Side-chain replacements in a minibinder against a Campylobacter pinnipediorum DUF7768 domain-containing protein

The binder covered a largely nonpolar surface of the Campylobacter pinnipediorum DUF7768 domain-containing protein, formed by the face of a helix, neighbouring loops and a short stretch near the C-terminus. The binder itself was a helical protein of 94 residues. All structures were computed, and every gain, loss or preservation of binding was likewise a prediction rather than a measurement.

Target sequence: MRTRAGKFVYVATPYAGLGLDKIGTSVVGVKLAKDTCKMIKDAGYVPISPVLCFDGVYDELKDRDDVMQNCLYFMSLCDYVYFSSHPASKNSKGMKRERQEASRIGLTELSFDINCKLTPVLGLC

Starting binder sequence: GFKFFRKKGFSEKTVERFLNDIIEEIKKILKTIPLSSDSYNDLSELLRQLQNVKNSEELLKIIKEAKEKLKKKPEYKYVYFDIFQALETLEILL

Predicted starting complex, target first:
Amino acid sequence: MRTRAGKFVYVATPYAGLGLDKIGTSVVGVKLAKDTCKMIKDAGYVPISPVLCFDGVYDELKDRDDVMQNCLYFMSLCDYVYFSSHPASKNSKGMKRERQEASRIGLTELSFDINCKLTPVLGLC
Amino acid sequence: GFKFFRKKGFSEKTVERFLNDIIEEIKKILKTIPLSSDSYNDLSELLRQLQNVKNSEELLKIIKEAKEKLKKKPEYKYVYFDIFQALETLEILL
Repeated sequence: MRTRAGKFVYVATPYAGLGLDKIGTSVVGVKLAKDTCKMIKDAGYVPISPVLCFDGVYDELKDRDDVMQNCLYFMSLCDYVYFSSHPASKNSKGMKRERQEASRIGLTELSFDINCKLTPVLGLC
Repeated sequence: GFKFFRKKGFSEKTVERFLNDIIEEIKKILKTIPLSSDSYNDLSELLRQLQNVKNSEELLKIIKEAKEKLKKKPEYKYVYFDIFQALETLEILL
């Protein structure tokens, strides 16, 4: 079986929500996204990070609507979503919108189980 | 509270914000793990160290020691990944 069938994970990590200047946001934001994507890859999934795609490409203020629209489109193409629990995530407006969209389209979230393995969250039962 | 000094141009307010957020996250984790575990003891000690830290040099030492402990237990890296990343964020800011 090819891994593409049901294996793409949208990786949501804080970027603007870090509350840093432009350089600090890029340095910290890219590192967070890269390390998180490596963890997702090591768990056997294919990570898709909008931070890694768009950092240094789009202007956060001038291109804000385009960036968000494209992020949500990327999410719609993925099989799962992973939301970073980094402390900056709590107040991230971008991640709040990503959570709302994931809920709206019914996208399954990955989380760690008791055996330290990323697994789909099948609901609250 | 106390103040941090750093040459990297990040504000002391930003460092304090991240430090407080890490403290609150550790408190949440401690509520969910067994009291008898080595993980509980290690995180409890880290929490006490972070709550009592007096300056950026001491904070950086605490961060580096905590990261070394987490590296020795690979399952903690997966289970406590967010704490490890948050400590690295603070390290970058210092």

In the starting model, the binder's fifth helix made most of the contacts, running from Tyr78, near target Phe112 and Cys116, to Leu93, against target Leu20. Binder Phe10, in a loop, and several residues of the second helix supplied the rest. Each variant was built on the best design so far, called the reference, and compared with it.

The T89L variant, set against the reference, was predicted to be a far weaker binder. Binder Thr89, in the fifth helix, had rested against target Val28 and His86 and formed a hydrogen bond with the histidine. With leucine, no reliable bound arrangement emerged. Leucine is larger and has no hydroxyl, so crowding, loss of the hydrogen bond, or both may have been responsible.

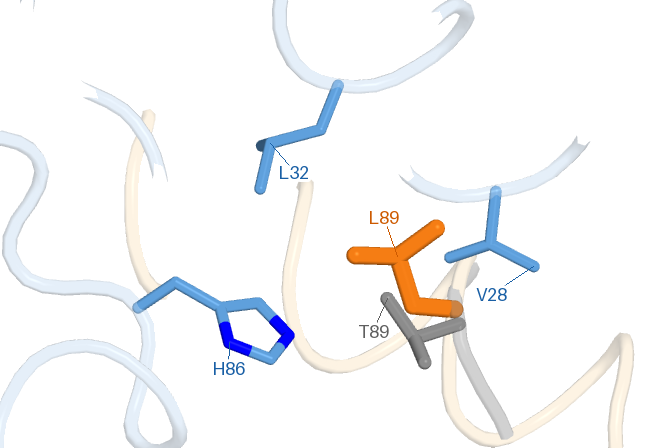
T89L near target Val28, Leu32 and His86, with the old side chain in gray, the new one in orange and target residues in blue. Dashes in these pictures mark polar contacts in a single prediction; only those that persist from model to model count as bonds in the text.

If tested, D82L should come out about level with the reference. Binder Asp82, earlier in the same helix, had lain against target Ser85 and hydrogen-bonded to it, whereas leucine only grazed that residue. Binder Phe10 also lost contact with target Gly24. The aspartate's hydrogen bond therefore seemed to bring little net benefit.

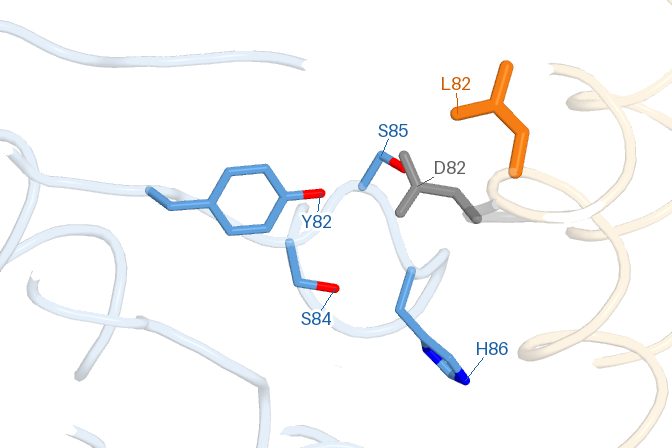
D82L with target Tyr82, Ser84, Ser85 and His86.

A86Q appeared to have essentially no effect on predicted binding. Alanine and glutamine at this position in the binder's fifth helix both contacted target Pro87. The longer polar side chain was accommodated, but its amide found no hydrogen-bonding partner on the target.

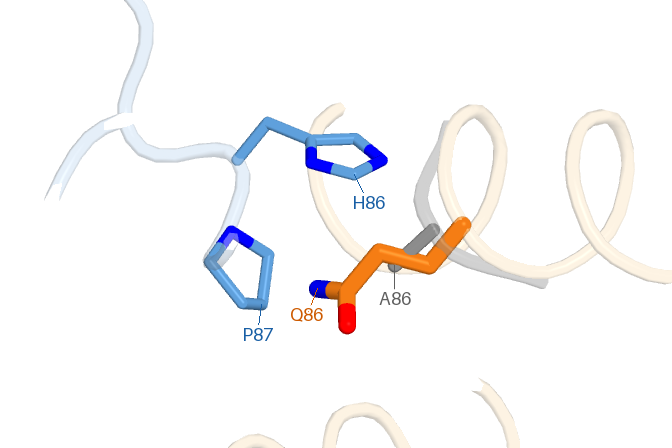
A86Q beside target His86 and Pro87.

The D21L variant was predicted to bind about as well as the reference. Binder Asp21, in the second helix, had leaned on target Pro87, and leucine did the same, while binder Glu75 picked up a contact with target Cys116. A nonpolar side chain is a natural neighbour for a proline ring, but here it offered no evident advantage.

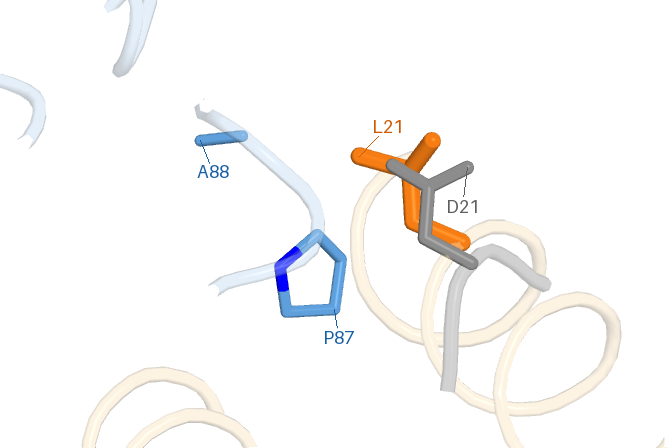
D21L beside target Pro87 and Ala88.

In a test, E88N+L93D would be expected to fall far behind the reference. Binder Glu88, in the fifth helix, had been close to the similarly charged target Asp35, and binder Leu93 had covered target Leu20. The variant could not be placed on the target with confidence. Asparagine should have relieved the repulsion, while aspartate put a charge where a nonpolar contact had been. The latter was a plausible cause, but the two effects were not separated.

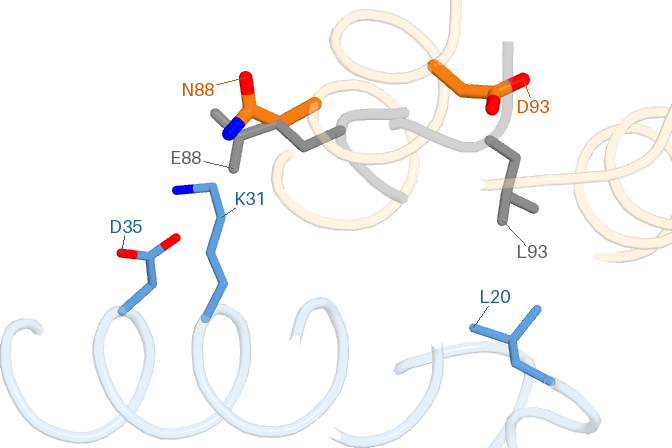
E88N+L93D with target Leu20, Lys31 and Asp35.

L93T appeared to leave predicted binding unchanged. The shorter threonine kept only a marginal contact with target Leu20. Full coverage of that leucine was apparently dispensable, at least when the substitute was small and uncharged.

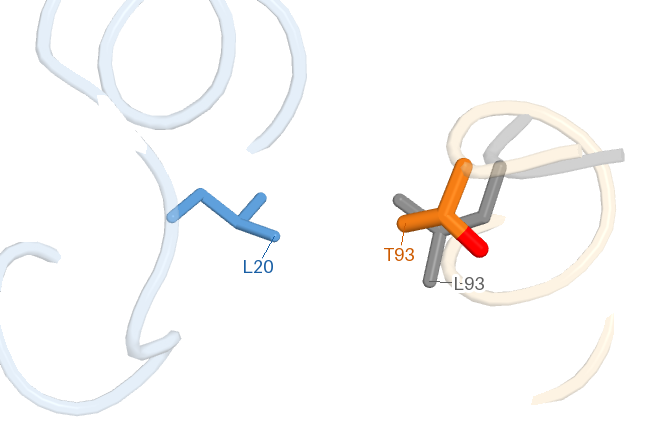
L93T beside target Leu20.

Set against the reference, the E88D variant was a stronger binder in the prediction. Binder Asp88 remained near target Asp35, as the glutamate had been, but it also formed a salt bridge with target Lys31. Shortening the side chain by one methylene probably placed the carboxylate where the lysine could offset the repulsion. This variant became the reference.

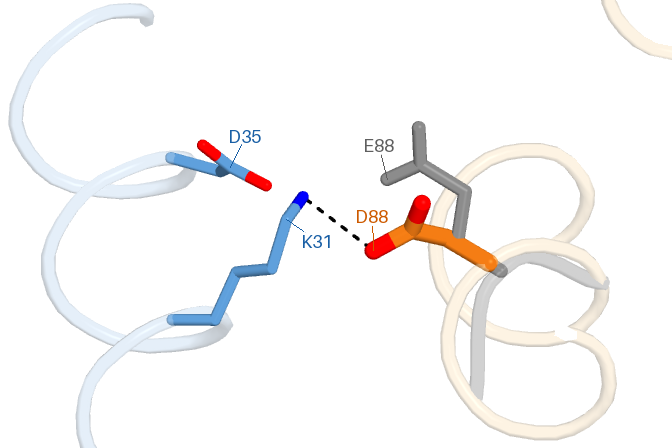
E88D with target Lys31 and Asp35.

If Y78R+Q85F were tested, it should come out behind the reference. Binder Tyr78, which in the new reference lay against target Met39 and Phe112, gave way to an arginine that contacted Ile114 and Cys116 instead. Binder Gln85, in the middle of the fifth helix, had rested on target Leu32 and hydrogen-bonded to its backbone and to Thr36. Phenylalanine touched Leu32, Asp35, Thr36 and Met39 but could make neither bond.

Elsewhere, binder Asp82 recovered a hydrogen bond to target Ser85, while binder Val79 and Phe81 lost contacts with target Cys116 and Thr36, respectively. Broader contact at position 85 seemingly did not repay the combined losses, although neither replacement could be blamed individually.

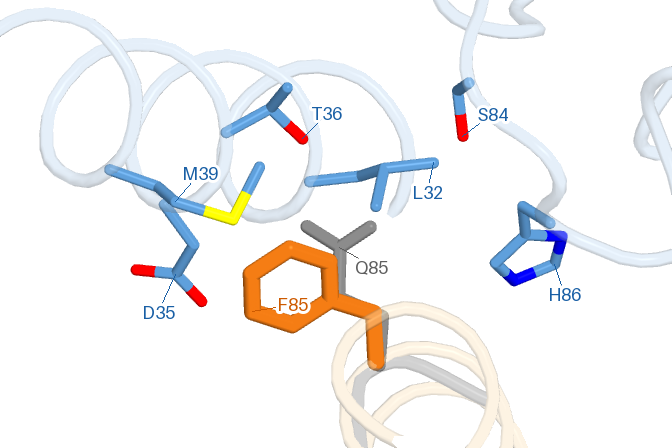
Q85F with target Leu32, Asp35, Thr36, Met39, Ser84 and His86.

L93F appeared to impair predicted binding. The ring sat against target Leu20 as leucine had, but other contacts disappeared: binder Phe10 with target Gly24, binder Phe18 with target Leu18, and the hydrogen bond from binder Arg17 to the backbone of target Gly19. Since the smaller threonine had been tolerated, the added bulk may have pushed the neighbouring parts of the binder away from the target.

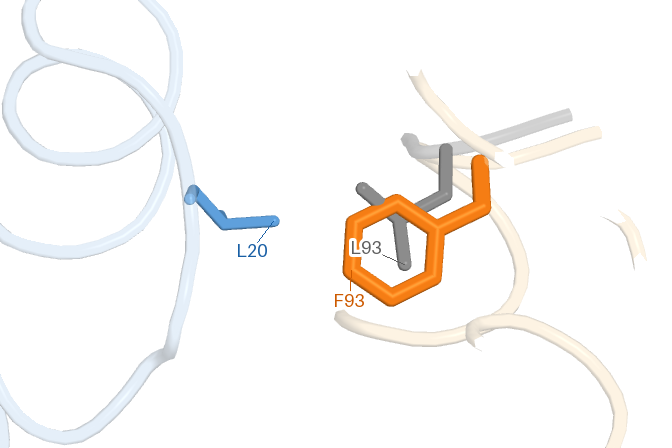
L93F beside target Leu20.

The Y78F+L93F variant was also modelled as a weaker binder than the reference. Binder Phe78 preserved the tyrosine's contacts with target Met39 and Phe112, and binder Phe93 still met target Leu20, but binder Phe10 again parted from target Gly24. L93F alone had been enough to lower predicted binding, so the result gave no clear evidence that the tyrosine hydroxyl mattered.

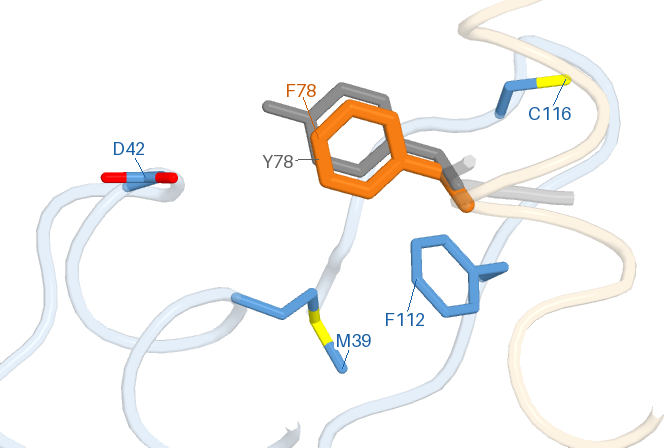
Y78F with target Met39, Asp42, Phe112 and Cys116.

Put to a test, I92A would be expected to trail the reference. Binder Ile92, near the end of the fifth helix, had lain against target Lys31, whereas alanine merely brushed target Val28. The hydrogen bond from binder Arg17 to the target Gly19 backbone was lost as well. A methyl group was probably too small to cover this part of the target helix, where the aliphatic stem of a lysine can serve as nonpolar surface.

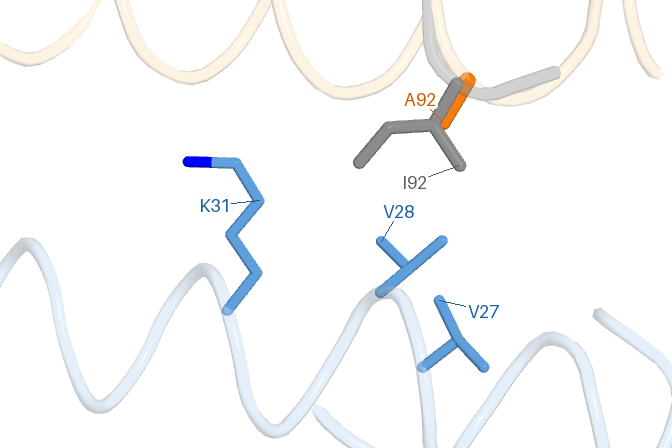
I92A with target Val27, Val28 and Lys31.

T89R appeared to impair predicted binding severely. The threonine's contacts with target Val28 and His86 gave way to a model with no dependable binding position. Arginine can donate hydrogen bonds, but it is long and charged. Together with the leucine result, this suggested a confined site suited to a small side chain with a well-placed hydroxyl.

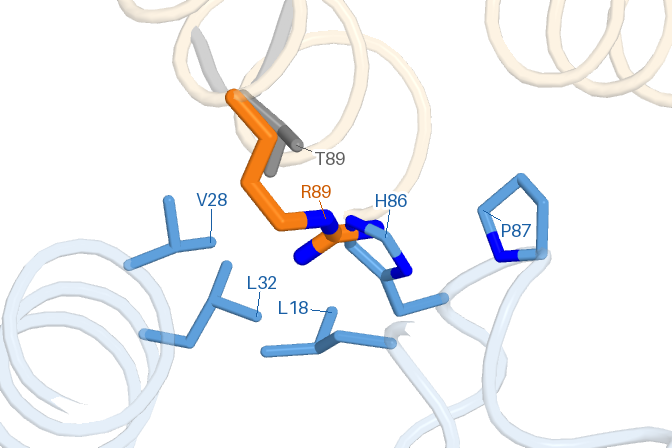
T89R laid onto the earlier design's pose, with target Leu18, Val28, Leu32, His86 and Pro87.

Relative to the reference, the Q85E+A86M variant was computed to be a weaker binder. Binder Glu85 stayed against target Leu32, but lost both of the glutamine's hydrogen bonds and brought a negative charge up against target Asp35. Binder Met86 contacted target Pro87 as alanine had. Because position 86 had already accepted a long side chain, the glutamate was the likelier cause, though it was not tried alone. Like phenylalanine, it lacked the amide that can donate a hydrogen bond to a backbone carbonyl.

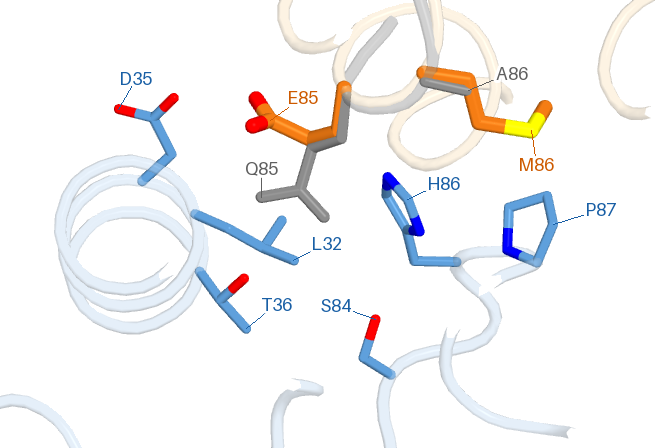
Q85E+A86M with target Leu32, Asp35, Thr36, Ser84, His86 and Pro87.

If tested, F10N should finish roughly even with the reference. In the binder loop, Phe10 had rested on target Leu20 and Gly24, while asparagine retained only a glancing contact with Leu20. The ring's nonpolar contacts thus seemed to contribute little by themselves.

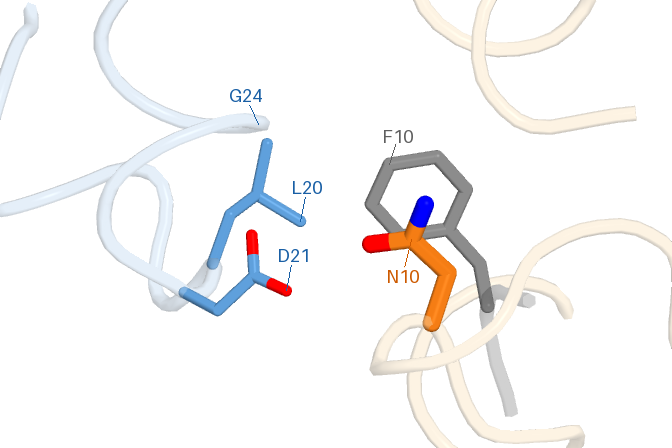
F10N with target Leu20, Asp21 and Gly24.

D82S appeared to improve predicted binding. Serine lay against target Ser85 just as aspartate had in the reference, and binder Thr89 lost its nonpolar contact with target His86, so the contacts did not explain the gain. Given that leucine had been neutral, removing the charge seemed insufficient, and a smaller residue may have fitted better against this target loop. The variant became the reference and carried E88D with it.

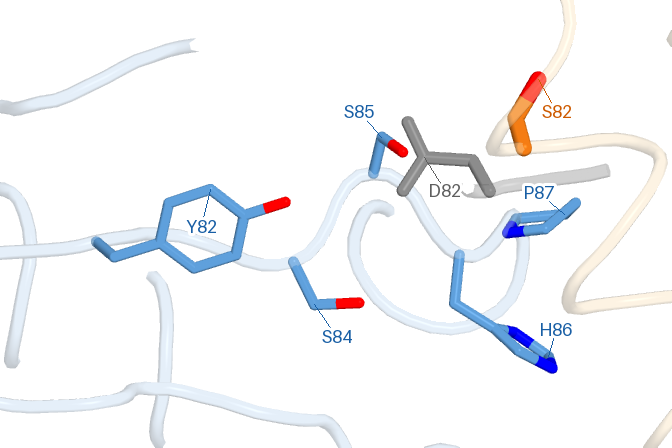
D82S with target Tyr82, Ser84, Ser85, His86 and Pro87.

The V79R variant, compared with that reference, was predicted to be a stronger binder. Neither valine nor arginine at this position in the binder's fifth helix made a persistent contact with the target, although binder Glu75 gained one with target Ile114. Any benefit was presumably indirect, perhaps because arginine favors a helix more than valine does and suits an exposed site. V79R was carried forward.

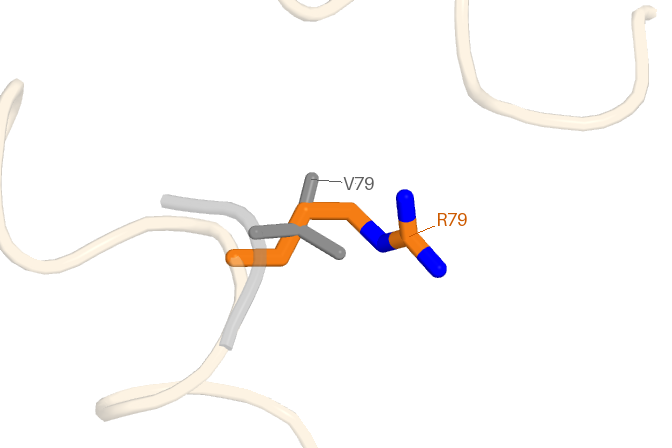
V79R, with no target residue close enough to be drawn.

If F10Y+S82G were tested, it should come out ahead of the reference. Binder Phe10 had by then touched only target Gly24, whereas tyrosine lay against Leu20 and Asp21 and hydrogen-bonded to the aspartate. Binder Gly82 exchanged the serine's contact with target Ser85 for a hydrogen bond made through its own backbone, and binder Ala86 gained a contact with target His86. The tyrosine hydroxyl and a closer approach permitted by glycine could each have helped, but their shares were not resolved. Both replacements were kept.

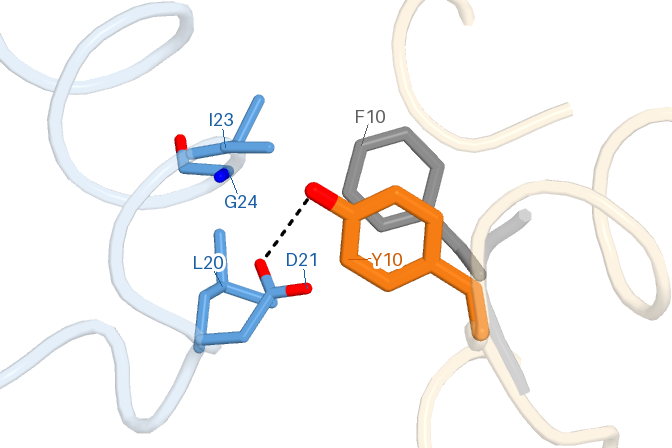
F10Y with target Leu20, Asp21, Ile23 and Gly24.

This last variant was the best design overall. It differed from the start by F10Y+V79R+D82G+E88D, had a confidently modelled interface, and was predicted to bind far better than the starting design.

Final binder sequence: GFKFFRKKGYSEKTVERFLNDIIEEIKKILKTIPLSSDSYNDLSELLRQLQNVKNSEELLKIIKEAKEKLKKKPEYKYRYFGIFQALDTLEILL

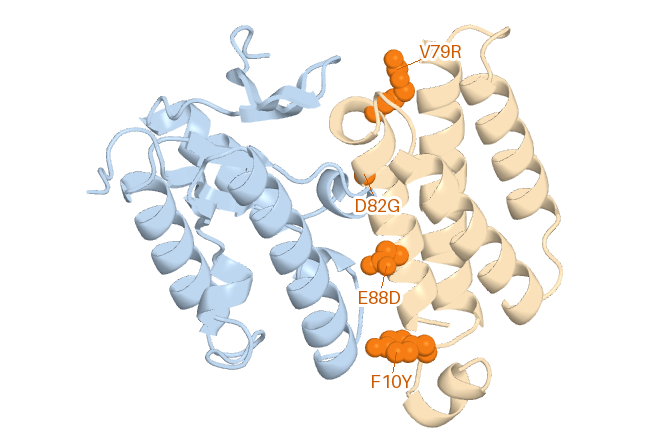
The whole final complex, with the target in pale blue, the binder in pale orange and side chains that differ from the start as orange spheres.

Taken together, the predictions favored an interface carried by the binder's fifth helix. They favored threonine at 89 against target Val28 and His86, a substantial nonpolar residue such as isoleucine at 92, and aspartate at 88 to pair with target Lys31. Paired replacements also pointed, less directly, to glutamine at 85 for hydrogen bonding to target Thr36. Position 82 did best with serine or glycine beside target Ser85, and position 79 did better with arginine than valine despite lacking a steady contact. Tyrosine at 10, reaching target Asp21, was favored in combination with Gly82. The aromatic residues at 78 and 81 stayed at the interface, though neither was varied alone, while positions 21 and 86 each accepted a quite different side chain without benefit.

The predictions argued against leucine or arginine at 89, alanine at 92 and phenylalanine at 93, where leucine or threonine sufficed. With less certainty, they also disfavored a negative charge at 93 beside target Leu20, and an acid or an aromatic ring in place of the amide at 85.